Designing a minibinder against an Aliikangiella acyl-CoA thioesterase

The target is an acyl-CoA thioesterase from Aliikangiella.

Target sequence: MDAFNHINNTVYFRYFENARIEYFERTNINALMQKTKIGPILGETECKYLAPLTYPDKITVGAKVTEIKEKRFSQHYEVFSHKMNKVVAKGRGEIVYFNYADAQTCRIPDEILAAIDRLENQVAGER

Starting minibinder: MTREEAAERMYEESKKYGVNLTREEIENFLDAVEESGDGYPVIASLFPDEDGEIVAARIIEQYR

In silico complex, binder last:
Amino acid sequence: MDAFNHINNTVYFRYFENARIEYFERTNINALMQKTKIGPILGETECKYLAPLTYPDKITVGAKVTEIKEKRFSQHYEVFSHKMNKVVAKGRGEIVYFNYADAQTCRIPDEILAAIDRLENQVAGER
Amino acid sequence: MTREEAAERMYEESKKYGVNLTREEIENFLDAVEESGDGYPVIASLFPDEDGEIVAARIIEQYR
């Protein structure tokens, strides 16, 4: 019974995706993409599996930006299991900025950089 | 925001989106965040089905 309740480890990337999409919404990345055709493409992602998830469970997935370059930024993800009371997976995503109208990579727009900065520093950003 | 504000928001948002985190589950998560010293400006709480597919719900939280 229990061996068949282990959640397939490929679904962790979908869990990261949920937090990543919310991050994109909070920084207006999705809105700008629809308006300008300039937006993100996921260049690579990875997962470190710390403990297997089992059904049933509730999970909380976190996303933050850890590094910003001219044309790309990195996100870090964690999956917390409420049943096990611990982090069960960690991940990384590399987001590349892309102009879909001309099919080329491009600079991260300044308004997106500012939005990321505000979101990442919202508690400590009184300067 | 304060930890208390973050906990209340997680509680209300989880109910709104059908994940229904208990106060204890929220406190355990926030304890883990404080222990690591590294919070996340965005979180999503999910309820996977038996195949690991997502059934509910996103909660946005900024606790650092």

Every structure and outcome here is a prediction, and nothing rests on measured binding.

1. Problem: How does L21I, in a binder loop, compare with the starting design? Solution: It is inferior by the score. L21 rests against the target's K58 and H82, whereas the isoleucine design cannot be placed reliably. The two side chains are equally large and similarly oily, so the position of the branch may matter.

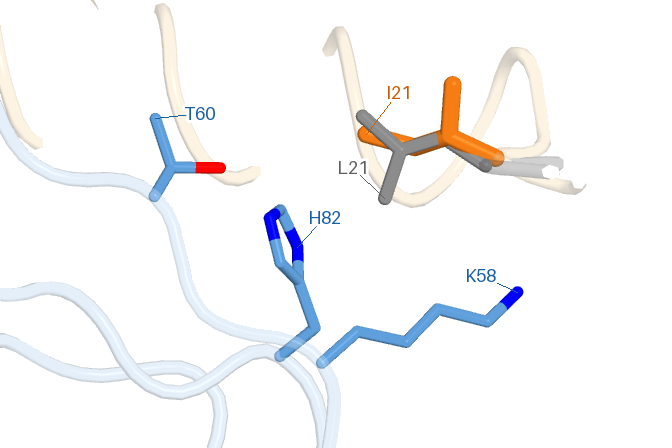
L21I beside target K58, T60 and H82, with the old side chain gray, the new one orange and target residues blue. These views use one predicted model apiece and draw its polar contacts as dashes; some don't hold up in repeat predictions, and the text doesn't count them.

2. Problem: What follows from E25K in the binder's second helix? Solution: The calculation disfavors it. E25 lies against target K58 and H82, with a salt bridge to the former and a backbone-mediated hydrogen bond to the latter. Lysine leaves the binding mode uncertain, plausibly because a complementary charge becomes a repelling one.

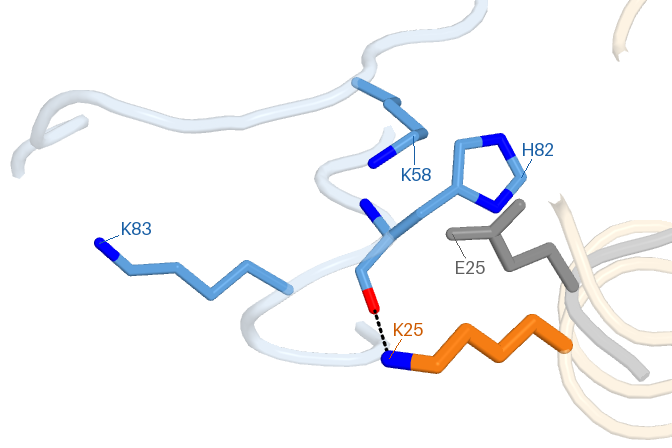
E25K with target K58, H82 and K83.

3. Problem: Does I60M, in the binder's second strand, make a difference? Solution: It ties with the incumbent, which is still the starting design. Isoleucine only grazes target R26, while the longer methionine reaches both E22 and R26. Binder D51 also gains a hydrogen bond to the backbone of target M1, but the additions bring no net benefit.

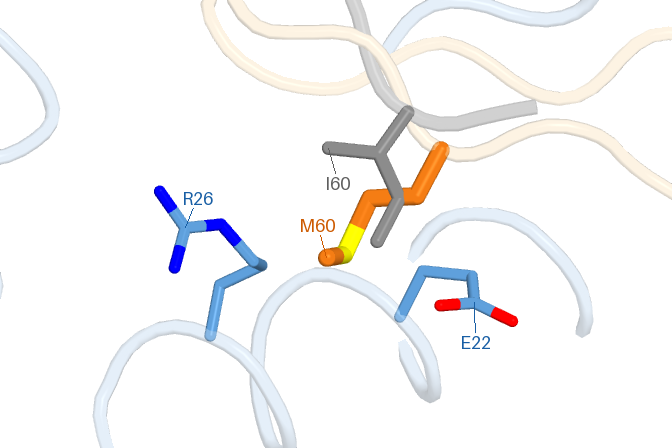
I60M with target E22 and R26.

4. Problem: How does the binder's second helix respond to E25Y? Solution: The design underperforms in silico. Tyrosine cannot reproduce glutamate's salt bridge to target K58, and no dependable arrangement of the complex emerges. Since both neutral and positive replacements lose ground, the negative charge itself probably helps.

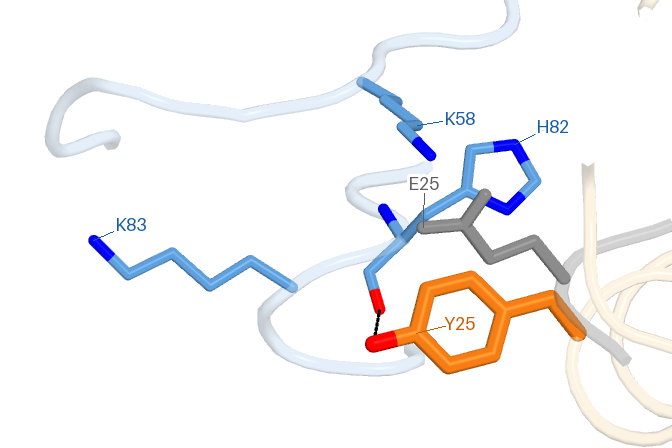
E25Y with target K58, H82 and K83.

5. Problem: What does P48V do in the binder's first strand? Solution: It is far superior by the score and becomes the incumbent. Proline contacts target Y15 and I59; valine contacts Y15, Y55 and D57 and forms a backbone hydrogen bond with D57. Binder F47 gains contact with target P56, while binder E50 leaves Y55. Unlike proline, valine has a backbone NH to donate, which likely extends the pairing between binder and target strands.

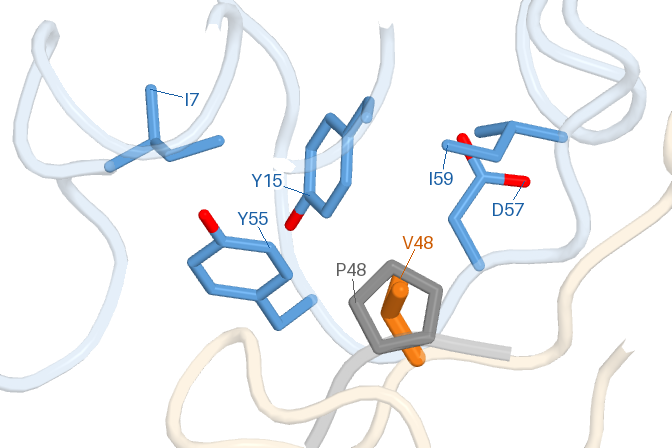
P48V with target I7, Y15, Y55, D57 and I59.

6. Problem: What is the effect of M1L at the binder's N-terminus? Solution: It is strongly disfavored by the calculation. In the incumbent, M1 makes a backbone hydrogen bond with G125 in the target's tail, while leucine makes no lasting contact. One bond between chain ends hardly explains so large a drop.

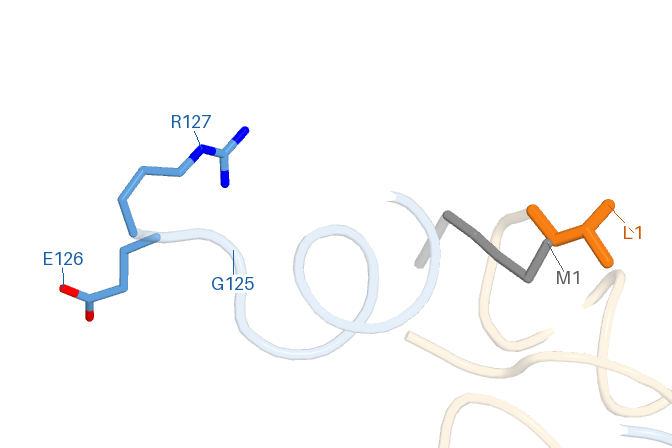
M1L with target G125, E126 and R127.

7. Problem: And M1W, which puts an aromatic ring at the same position? Solution: This design underperforms badly in silico. Tryptophan also loses the bond to target G125 and settles nowhere else on the target, although binder V48 gains contact with target I59. Again, the contacts leave the size of the penalty unexplained.

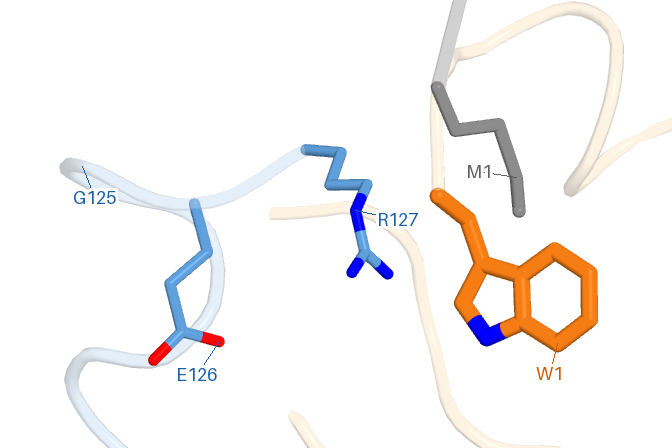
M1W with target G125, E126 and R127.

8. Problem: How does I54A fare in the binder's second strand? Solution: The calculation favors it, so the incumbent now carries P48V+I54A. Isoleucine sits against target Y15, which alanine only brushes, and the salt bridge from binder R64 to target E120 disappears. These losses do not explain a gain, though a smaller side chain might ease crowding near Y15.

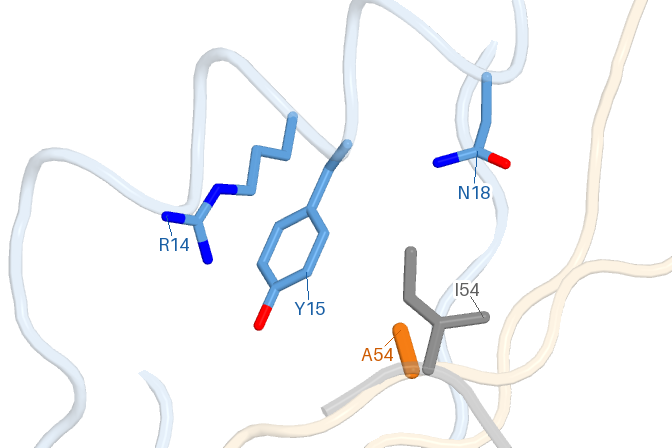
I54A with target R14, Y15 and N18.

9. Problem: What happens with G52L, two residues earlier in that strand? Solution: The result is far inferior by the score. Glycine makes only glancing contact with target Y15; leucine reaches target V11 and L53, and the binder moves. Binder A44, F47 and R58 lose their packing against target N18, P56 and E22, respectively, while binder R9 approaches the similarly charged target R26. The added bulk seems to be accommodated at the expense of other contacts.

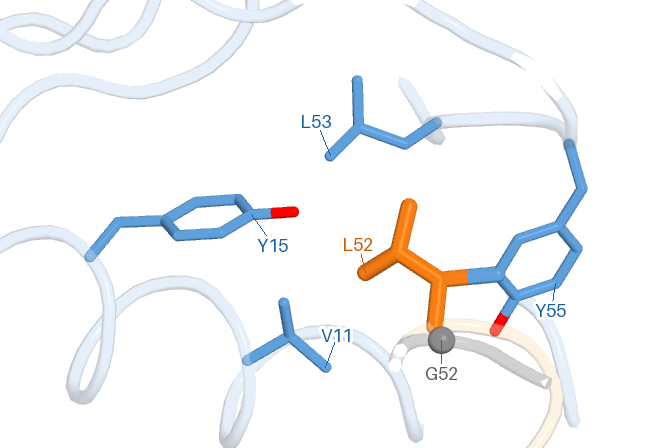
G52L with target V11, Y15, L53 and Y55.

10. Problem: Where does L46A, in the binder's first strand, leave the design? Solution: It underperforms the incumbent in silico. Leucine touches target Y15, N18 and I59, while alanine keeps only the packing and backbone bond with I59. Binder V48 trades target Y15 for I7, and binder I59 takes over packing against target E22 from binder R58. Strand pairing survives, so lost side-chain coverage is the likely cost.

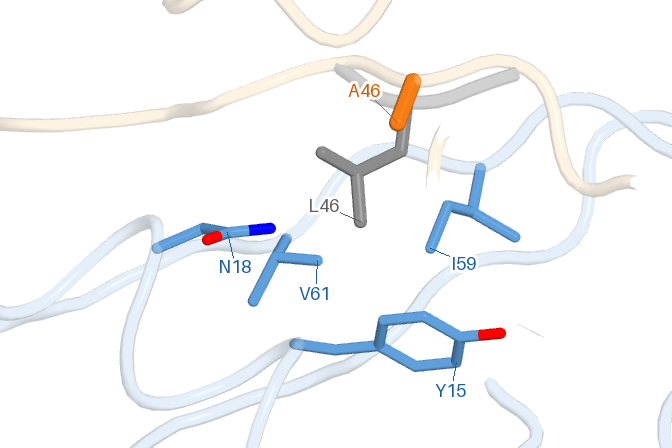
L46A with target Y15, N18, I59 and V61.

11. Problem: Does A32T in the binder's second helix change anything? Solution: The calculation finds little difference, and the incumbent stays. Both alanine and threonine lie against target F80. This spot appears to tolerate a slightly larger, more polar residue without rewarding it.

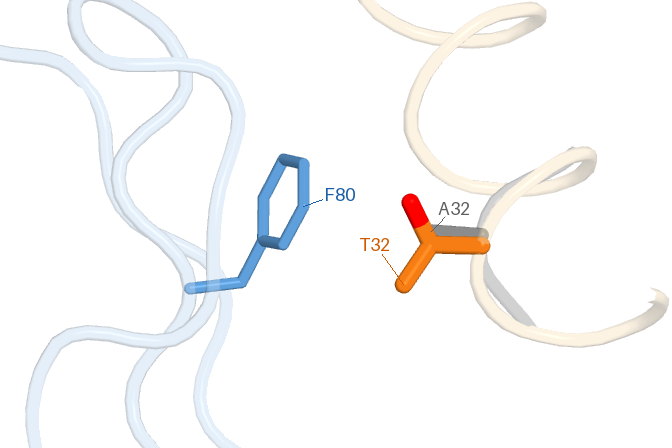
A32T with target F80.

12. Problem: What comes of P41V, just before the binder's first strand? Solution: The calculation disfavors it by a wide margin. Proline nestles against target K64, L119 and E120. Valine gives up K64, adds Y23 and V123, and forms a backbone bond with A63. Binder V48 also meets target I7, while binder D38 comes near the negative charge of target E78. That repulsion, or the loss of proline's rigidity in the loop, may outweigh the new contacts.

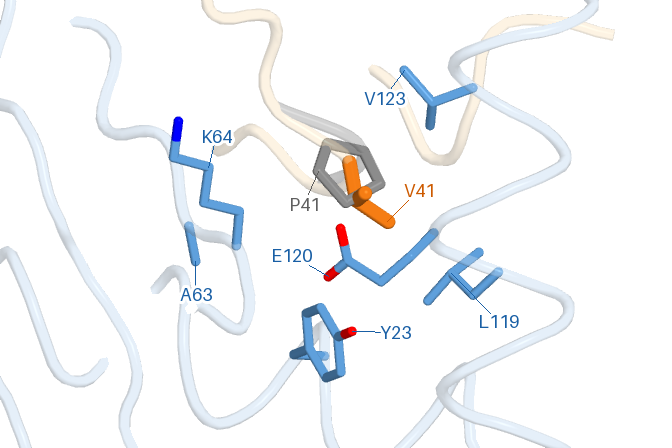
P41V with target Y23, A63, K64, L119, E120 and V123.

13. Problem: How does the binder's first strand take V42T? Solution: By the score, it is greatly inferior. Threonine retains valine's packing on target E22 and Y23 and its backbone bond with A63. It adds a hydrogen bond to the backbone of target A19, and binder P41 gains Y23. The contacts show no obvious loss, but moving a hydroxyl out of water may cost more than the new bond repays.

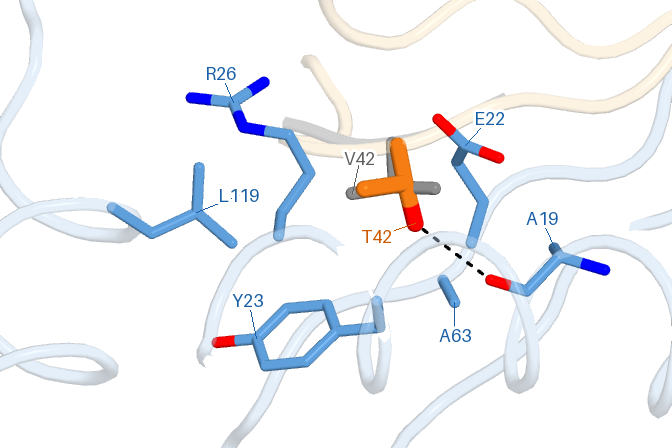
V42T with target A19, E22, Y23, R26, A63 and L119.

14. Problem: Back in the binder loop facing target K58 and H82, what does L21Y do? Solution: It falls far behind the incumbent in silico. Leucine fits against both residues, but with tyrosine the prediction settles on no trustworthy placement. The rigid ring may be a poor match for a space that suits leucine.

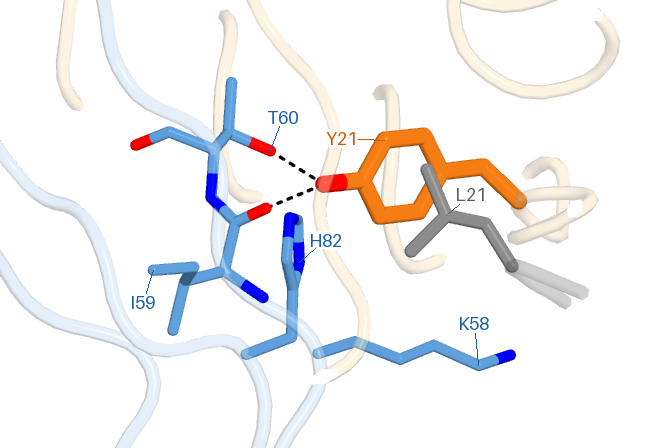
L21Y with target K58, I59, T60 and H82.

15. Problem: How does V48L in the binder's first strand compare? Solution: The two designs are about level by the score, so valine stays. Leucine preserves the contacts with target Y15 and I59 and the backbone bond with D57, and adds Y55. Binder F47 loses target P56, and binder R58 loses its packing and salt bridge with target E22. The tie supports the idea that the shared backbone bond matters more than the exact aliphatic side chain.

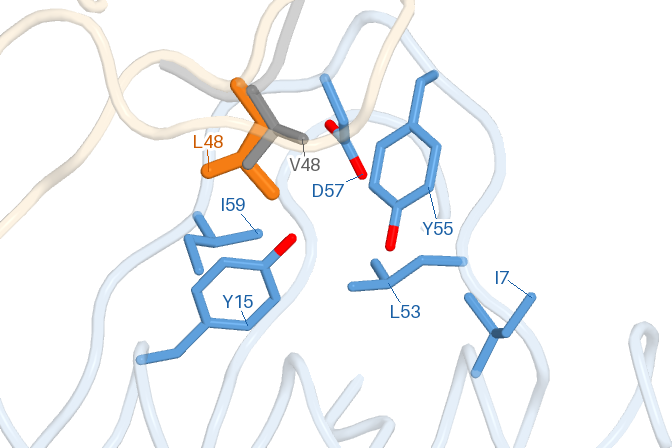
V48L with target I7, Y15, L53, Y55, D57 and I59.

16. Problem: What about L21Q, which brings an amide into the binder's loop? Solution: It is heavily disfavored by the calculation. Leucine's packing on target K58 and H82 gives way to hydrogen bonds with T60 and H82, while binder S45 loses its own bond to T60. Taken with the isoleucine and tyrosine results, this suggests a need for both leucine's shape and its nonpolar character.

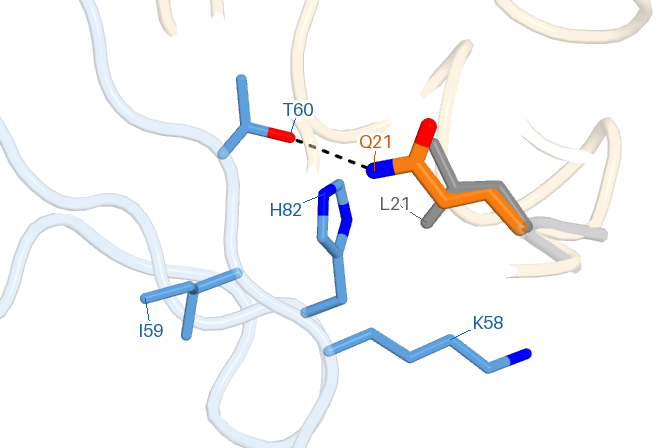
L21Q with target K58, I59, T60 and H82.

17. Problem: What results from F29E in the binder's second helix? Solution: The design underperforms severely in silico. Phenylalanine covers target T60, F80 and H82, whereas glutamate leaves the binder's position unresolved. Removing a broad nonpolar surface and putting a charge beside F80 probably undermines this patch.

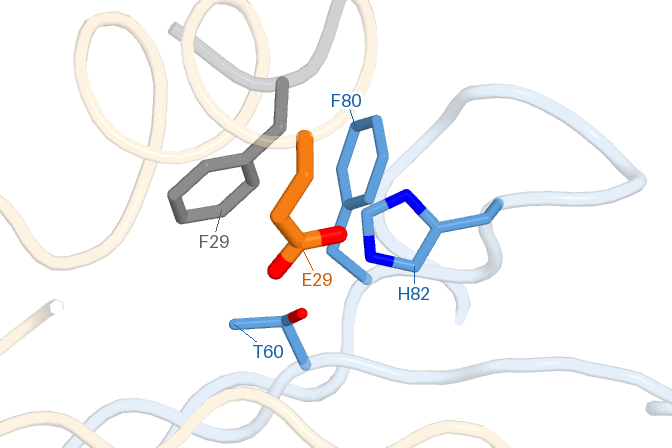
F29E, laid onto the earlier design's pose, with target T60, F80 and H82.

The best design overall is P48V+I54A, far superior to the start by the score and with a confidently predicted interface.

Final minibinder: MTREEAAERMYEESKKYGVNLTREEIENFLDAVEESGDGYPVIASLFVDEDGEAVAARIIEQYR

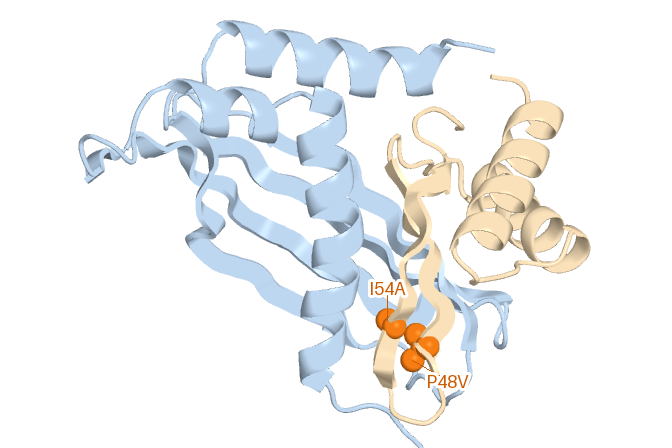
The final complex, with the target pale blue, the binder pale orange and the side chains that differ from the start as orange spheres.

What does this target want from a binder? The predictions favor a strand that pairs with the target backbone at A63, V61, I59 and D57, through binder V42, A44, L46 and V48. Along it, they prefer nonpolar valine at 42, leucine's reach at 46, and valine or leucine over proline at 48. Proline remains preferable at 41, where the binder's loop meets target K64, L119 and E120.

Around target K58, T60, F80 and H82, the calculations favor binder leucine at 21, negatively charged glutamate at 25 and aromatic phenylalanine at 29. Near target Y15 they favor small binder residues, glycine at 52 and alanine at 54. Positions 32 and 60 tolerate the substitutions tried, while methionine is preferred at position 1 for unclear reasons.

The predictions argue against polar replacements at binder positions 21, 29 and 42, removing the charge at 25, and adding bulk at 52. An extra hydrogen bond or a wider contact is not enough on its own to improve predicted binding.